The binder covers an acidic surface with exposed hydrophobic side chains on a DUF2750 domain-containing protein from Aeromonadaceae. Helices, strands and loops all contribute to this site.

Target sequence: MTDHTELHIPEKFITEVKDSGVLWGLQVEDEWVVCDSSDDDAVDVMPLWSSERAAKLLCCDEWKDYEPAAIPLDEFYDEWVNELHADGVLIGVEWDETLSGAEVEVMDFARALSHFE

Starting nanobody (VHH) sequence: QVQLVETGGGLVQPGGSLRLSCTASGFTFSSYYMNWVRQAPGKGLEWLSLISSRGLTISYADSVKGRFTISRDNAKNTLYLQMNSLQPDDTAVYFCARNGVLSLEPGLGALRHWGQGTQVTVSS

Here is the predicted structure of the unmutated complex.
Amino acid sequence: MTDHTELHIPEKFITEVKDSGVLWGLQVEDEWVVCDSSDDDAVDVMPLWSSERAAKLLCCDEWKDYEPAAIPLDEFYDEWVNELHADGVLIGVEWDETLSGAEVEVMDFARALSHFE
Amino acid sequence: QVQLVETGGGLVQPGGSLRLSCTASGFTFSSYYMNWVRQAPGKGLEWLSLISSRGLTISYADSVKGRFTISRDNAKNTLYLQMNSLQPDDTAVYFCARNGVLSLEPGLGALRHWGQGTQVTVSS
């Protein structure tokens, strides 16, 4: 393996987020979905989606009472990145119904989004 | 940038009332829990009250319960504190403060952004 860290963030995800200017999470009342990392029970992951429709597909079973909720991209950069990083919370990127997918460091996630600007 | 600006402080007689306002900018005000905190002269910070993003959950410290009322107007990006039955030991600088992005808890530990404060003095 080379000395570079690879990110598993699809270009389509990045393009959709930059085009719409928002990220989507799942929320009920003011509580956001955050779950355990598949690799480490002590690490939290916040799953995020590129569209309302993609997030809505996950509003079933244990998440049936949640709804897609938008996080403006500017606010994500200004507020979310620093706080999620400080708390060691990873980003789950565009998970499908199996509740599995990429888990990336929030600083790397933010960098990937900003580099396509 | 997050900005919180408190107004409405001043001098009031014991038993009197004041209404504080906090104008917010630089973030989506309607998405965050908001709080009032005060600091009396020579003392530490005291958390007073919390209101949820839509105003459906409200919490108060015992010291102000029944006398103070927190409210918000999301259309005006403004948080309010109505203070009734004021006494000299309510004299303090009053701050409005915002919870962190994932935090729903009351108390000082959940707060991430603060205003500069407004002075309230209760004196005959």

On the target, Glu75, Glu79, Trp80, Glu83 and Leu84 lie in helices, Gln27, Met46, Ala70 and Pro72 in strands, and Glu29, Asp30, Glu31, Trp32 and Val34 in loops. Numbering runs sequentially along each chain and follows no antibody scheme. All structures and binding effects described here are computed and would need confirmation by experiment.

The first mutant changes Leu102 to Arg in the binder's CDR3. The starting design has no reliable placement on the target, so the leucine's partners are unknown. The predicted consequence for complex formation is a loss. The mutant's placement is also uncertain, leaving no contacts to explain the result, and Leu102 stays.

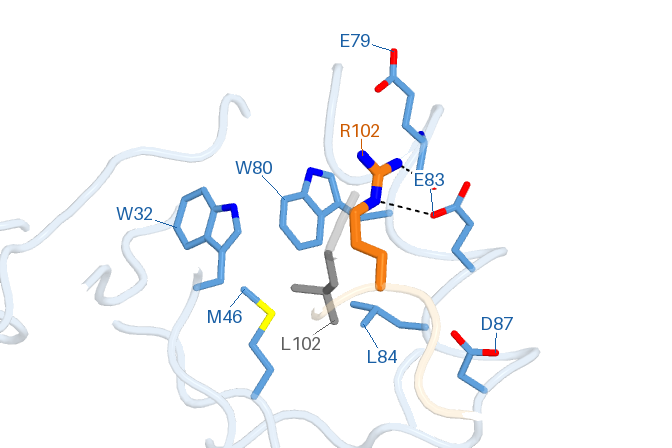
Leu102 to Arg, with the old side chain in gray, the new one in orange, and target residues including Trp32, Met46, Trp80 and Leu84 in blue. Dashes in these pictures mark polar contacts in a single prediction; the discussion ignores those that don't recur across predictions.

The next edit is Val101 to Glu, at a neighboring CDR3 position that likewise has no assignable contacts. The binder's modelled hold on the target loosens. No dependable pose emerges, though an added negative charge may be unwelcome on so acidic a surface. The starting design remains the best so far.

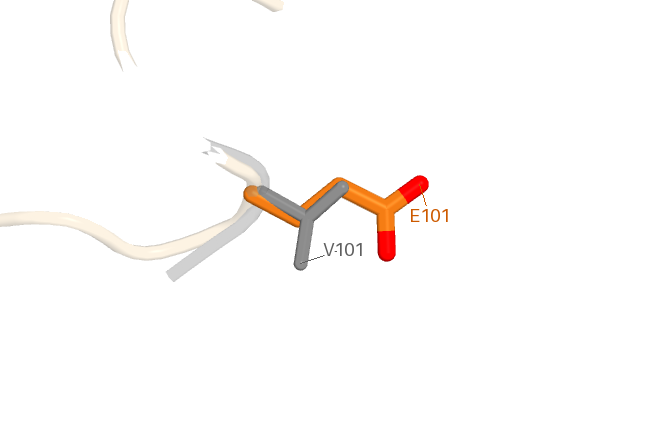
Val101 to Glu, with the old binder laid onto the new pose and no target residue close enough to draw.

In CDR1, a mutant changes Ser31 to Asn, again with no known partners for the old residue. This binder is predicted to bind far more strongly than the best design so far. The complex now has a defined pose, in which Asn31 rests against target Trp32 and hydrogen-bonds to the backbone of target Ala70. The longer amide side chain plausibly reaches an anchor that serine cannot. The edit is carried forward.

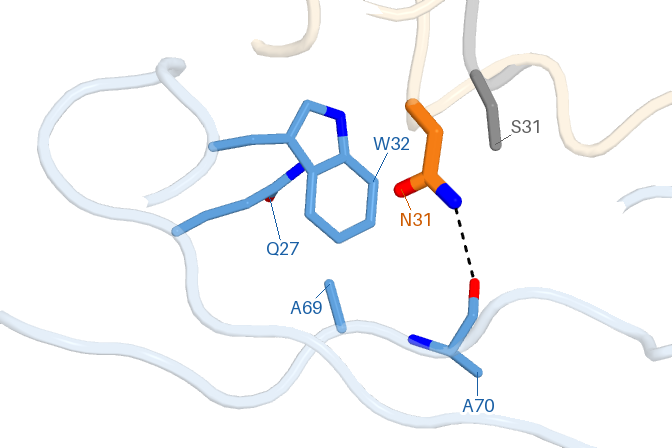
Ser31 to Asn, with target Gln27, Trp32, Ala69 and Ala70.

Arg54 to Ser replaces a CDR2 residue that hydrogen-bonds to target Gln27, forms a salt bridge with Glu67 and bonds through its backbone to Asp30. Predicted affinity improves. Ser54 keeps the backbone bond and adds a side-chain hydrogen bond to Asp30, while binder Leu56 loses contacts with target Glu29 and Asp30. Engaging Asp30 with this side chain may be worth more than reaching Gln27 and Glu67. Ser54 is kept.

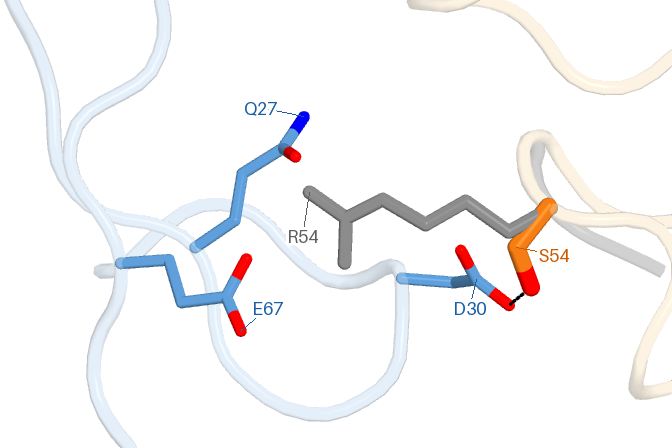
Arg54 to Ser, with target Gln27, Asp30 and Glu67.

Gly100 to Arg alters a CDR3 residue that only grazes target Glu83. The computed effect on complex formation is a large loss, and the binder can no longer be placed reliably. Although arginine complements the target's charge, the loop may need glycine's small size or backbone freedom here. Gly100 stays.

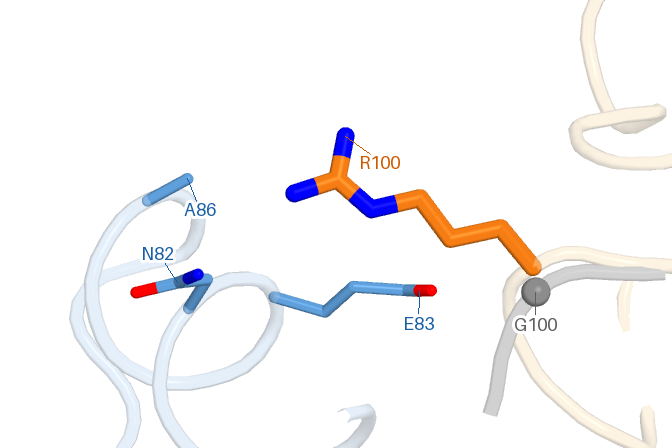
Gly100 to Arg, with the mutant laid onto the earlier design's pose beside target Asn82, Glu83 and Ala86.

Val101 to Ile enlarges a binder residue that now lies against target Glu79, Trp80 and Glu83, with a hydrogen bond from its backbone to Glu83. The predicted hold loosens sharply, and the pose becomes uncertain. Isoleucine adds only a methylene group, which suggests a closely fitted space. Valine is retained.

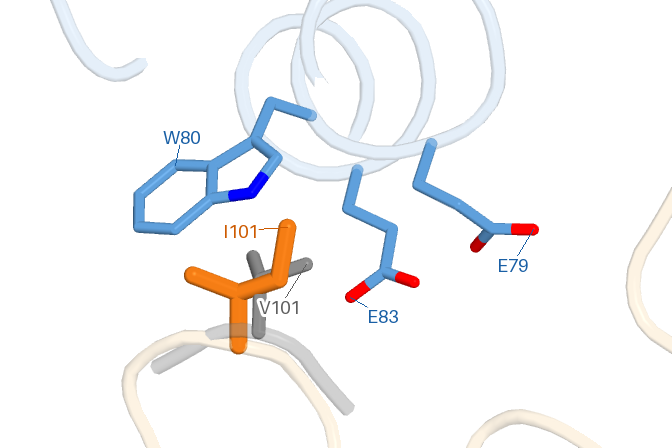
Val101 to Ile, with target Glu79, Trp80 and Glu83.

A double mutant changes Leu104 to Thr and Pro106 to Ala in CDR3. The leucine touches target Glu31, and the proline has no persistent target contact. This binder is expected to bind much more strongly than the best design so far. Thr104 still touches Glu31, Ala106 finds no steady partner, and binder Leu102 gains contact with target Met46. A smaller, polar residue may suit the acidic loop, or removing proline may let CDR3 settle differently. Neither edit can be credited alone, and both are carried forward.

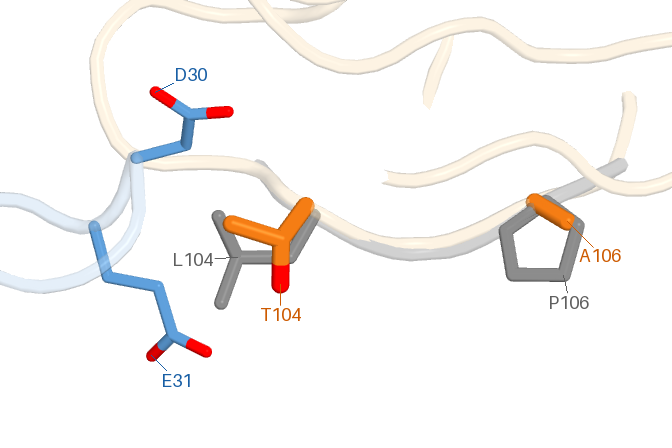
Leu104 to Thr and Pro106 to Ala, with target Asp30 and Glu31.

Tyr33 to Pro replaces a CDR1 residue that leans on target Asp30 and hydrogen-bonds to its backbone. Computed affinity worsens greatly. Pro33 touches Asp30 without that bond, and binder Ser52 loses its contacts with Asp30, as does the Ser54 backbone. New hydrogen bonds from binder Asn31, Ser53 and Ser54 to target Gln27, Asp30 and Glu29, respectively, do not compensate. Tyrosine probably helps organize the binder around this acidic loop, and it stays.

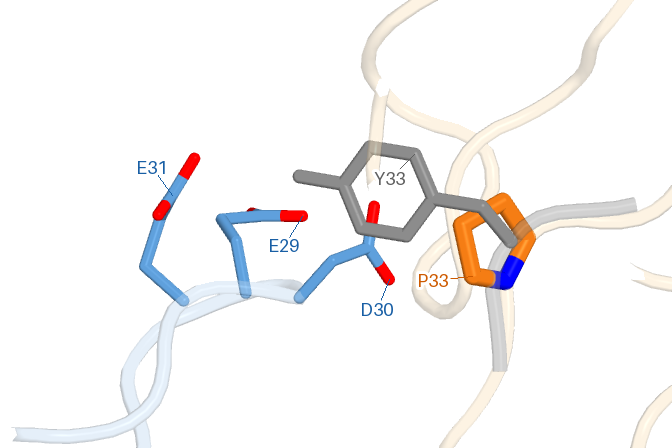
Tyr33 to Pro, with target Glu29, Asp30 and Glu31.

Leu102 to Tyr changes the binder residue nestled among target Trp32, Val34, Met46, Trp80 and Leu84. For complex formation, the prediction is a large loss. Tyr102 hydrogen-bonds to target Asp87 but gives up Val34 and Met46. Elsewhere, binder Thr104 gains contacts with target Asp30 and Glu31, while binder Thr28 and Asn31 lose target Glu75 and Trp32, respectively. The longer, polar-tipped ring seems to fit this hydrophobic patch less well than leucine, which is retained.

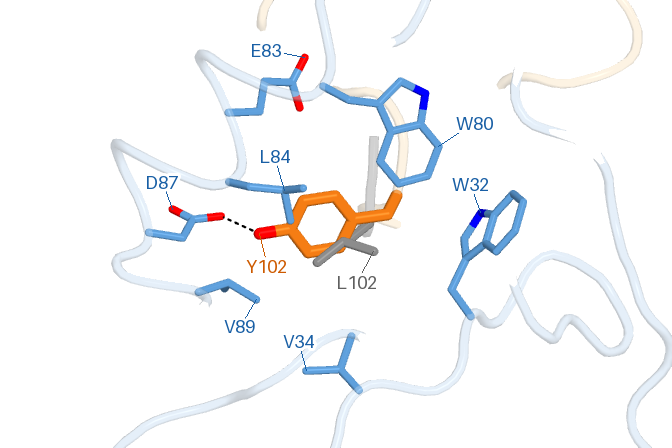
Leu102 to Tyr, with target residues including Trp32, Val34, Trp80, Leu84 and Asp87.

Tyr32 to Val replaces a CDR1 side chain that lies along target Glu75 and hydrogen-bonds to both Glu75 and Trp80. The modelled hold loosens. Val32 makes no lasting target contact, presumably because it lacks both the ring's reach and the hydroxyl. Tyr32 stays.

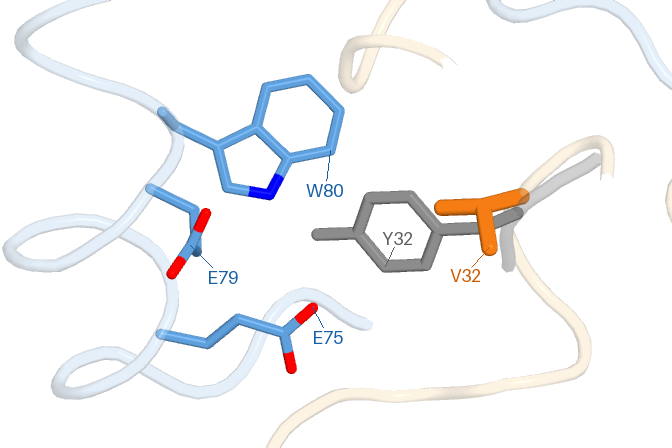
Tyr32 to Val, with target Glu75, Glu79 and Trp80.

Ser54 to Lys revisits the CDR2 residue whose backbone and side chain both bond to target Asp30. This binder is predicted to bind about as strongly as the best design so far. Lys54 keeps the backbone bond and rests against Asp30. The backbones of binder Gly55 and Leu56 gain bonds to Asp30, and binder Asn31 gains one to target Gln27. These may offset the missing hydroxyl, so a long, positive side chain is not in itself a liability here. The design keeps Ser54.

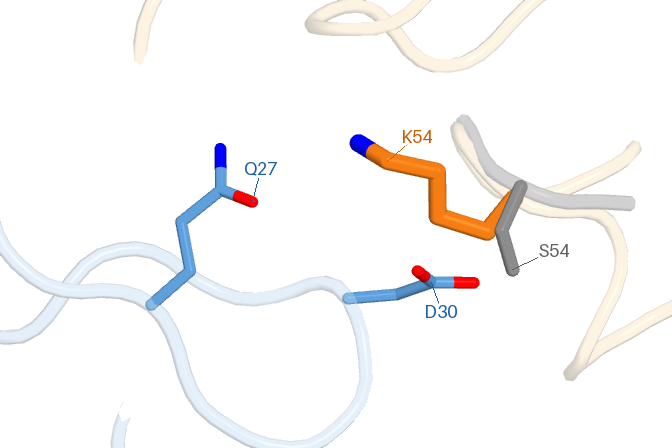
Ser54 to Lys, with target Gln27 and Asp30.

Another mutant pairs Thr28 to Asn in CDR1 with Arg98 to Tyr in CDR3. Thr28 hydrogen-bonds to target Glu75 through backbone and side chain, and Arg98 forms salt bridges with target Glu79 and Glu83. Predicted affinity falls steeply, and no trustworthy pose remains. Lost charge pairing is a plausible cause, but its effect cannot be separated from that of the edit at position 28. Neither edit is kept.

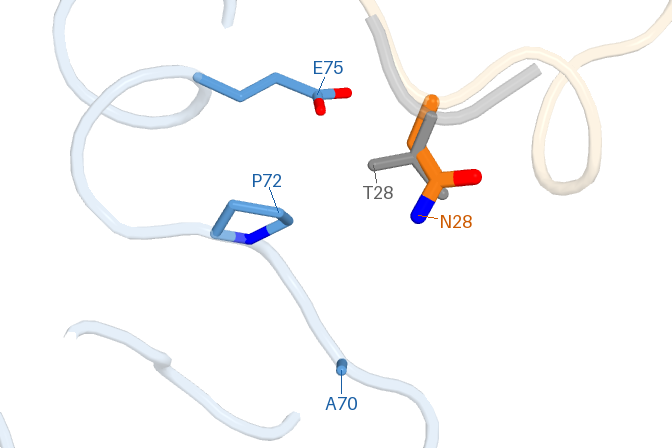
Thr28 to Asn, with the mutant laid onto the earlier design's pose beside target Ala70, Pro72 and Glu75.

Leu56 to Lys changes a CDR2 residue that just brushes target Asp30. The edit makes essentially no difference to computed complex formation. Lys56 is equally marginal to Asp30, while binder His113 gains packing against target Glu79. The position seems too peripheral for a complementary charge to help, and Leu56 stays.

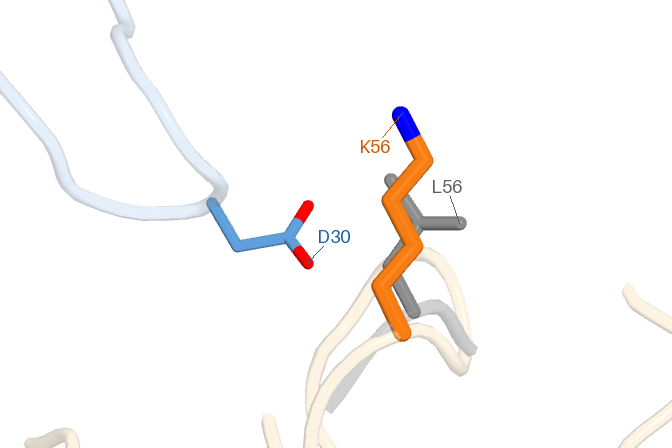
Leu56 to Lys, with target Asp30.

Val101 to Ile is tried again, now in the binder carrying Thr104 and Ala106. The valine still contacts target Glu79, Trp80 and Glu83 and bonds to Glu83 through its backbone. The expected hold loosens. This time the pose is defined, and Ile101 touches Trp80 and Glu83 but loses Glu79 and the backbone bond. The extra bulk may push the loop out of position, consistent with the earlier isoleucine result. Val101 stays.

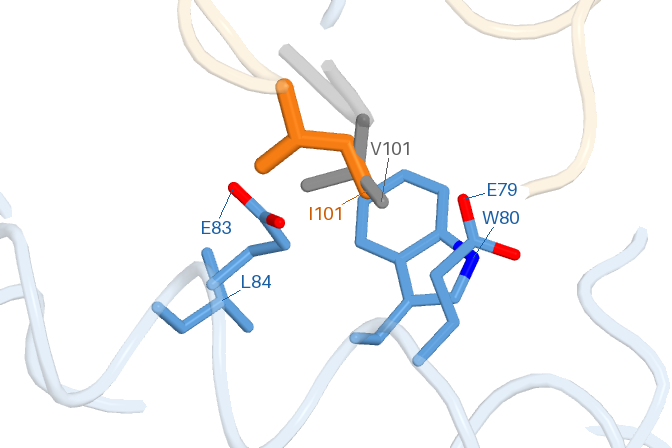
Val101 to Ile, with target Glu79, Trp80, Glu83 and Leu84.

Tyr33 to Arg and Gly100 to Met are made together in the binder. The tyrosine contacts target Asp30 and bonds to its backbone, and the glycine lightly touches target Glu83. This binder is predicted to bind far more weakly than the best design so far, and its placement is unresolved. Either edit could be responsible, since earlier single edits at both positions are also costly. Both are discarded.

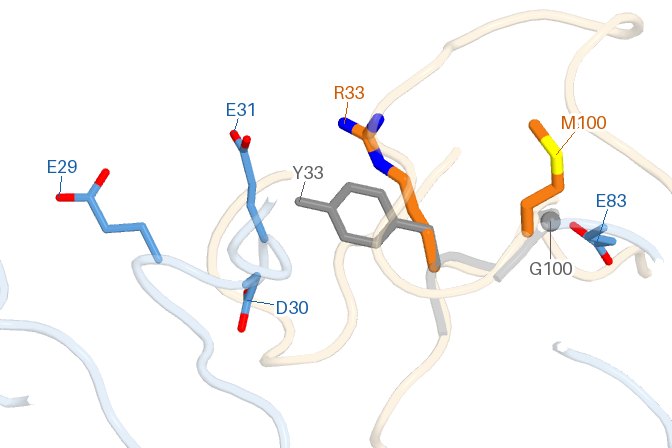
Tyr33 to Arg and Gly100 to Met, with the mutant laid onto the earlier design's pose beside target Glu29, Asp30, Glu31 and Glu83.

Arg112 to Tyr replaces a CDR3 residue in only slight contact with target Glu83. Modelled affinity worsens greatly. The binder shifts on the target, and Tyr112 has no stable partner there. The old contact is too slight to explain this, although arginine may support the loop's shape or contribute longer-range attraction to the acidic surface. Arg112 stays.

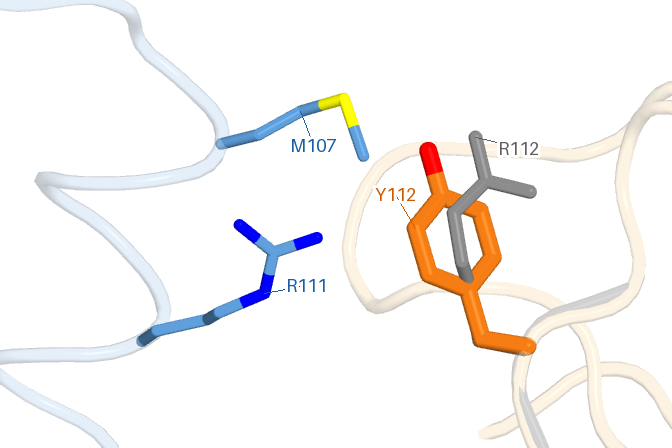
Arg112 to Tyr, with the old binder laid onto the new pose and target Met107 and Arg111 drawn.

The best design overall carries Ser31 to Asn, Arg54 to Ser, Leu104 to Thr and Pro106 to Ala. It is predicted to bind far better than the starting design, with a confidently modelled interface.

Final sequence: QVQLVETGGGLVQPGGSLRLSCTASGFTFSNYYMNWVRQAPGKGLEWLSLISSSGLTISYADSVKGRFTISRDNAKNTLYLQMNSLQPDDTAVYFCARNGVLSTEAGLGALRHWGQGTQVTVSS

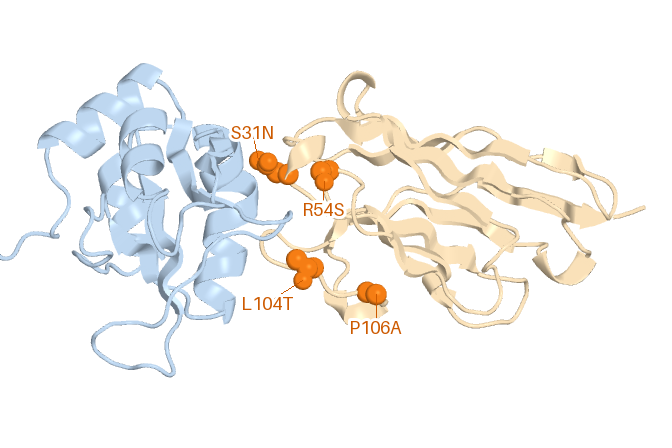
The whole final complex, with the target in pale blue, the binder in pale orange and the side chains that differ from the start as orange spheres.

The predictions favor a binder with a closely fitted aliphatic center surrounded by polar contacts. In CDR3, leucine at 102 suits the patch formed by target Trp32, Val34, Met46, Trp80 and Leu84, and valine at 101 fits against target Glu79, Trp80 and Glu83. Binder Arg98 pairs with those glutamates, and His113 hydrogen-bonds to Glu79. Glycine at 100 and arginine at 112 are favored despite making little contact, and Thr104 and Ala106 are favored as a pair.

Around that center, the models favor hydrogen-bonding side chains. Binder Thr28 and Tyr32 engage target Glu75, binder Asn31 reaches the backbone of target Ala70, and binder Tyr33, Ser52 and Ser54 gather around target Asp30. Lysine is tolerated at binder position 54 or 56 without predicted benefit, while arginine at 54 fares less well. The predictions argue against added bulk or charge at binder positions 100 to 102, against removing the tyrosines at 32 and 33, and against assuming that more positive charge will help simply because the target is acidic.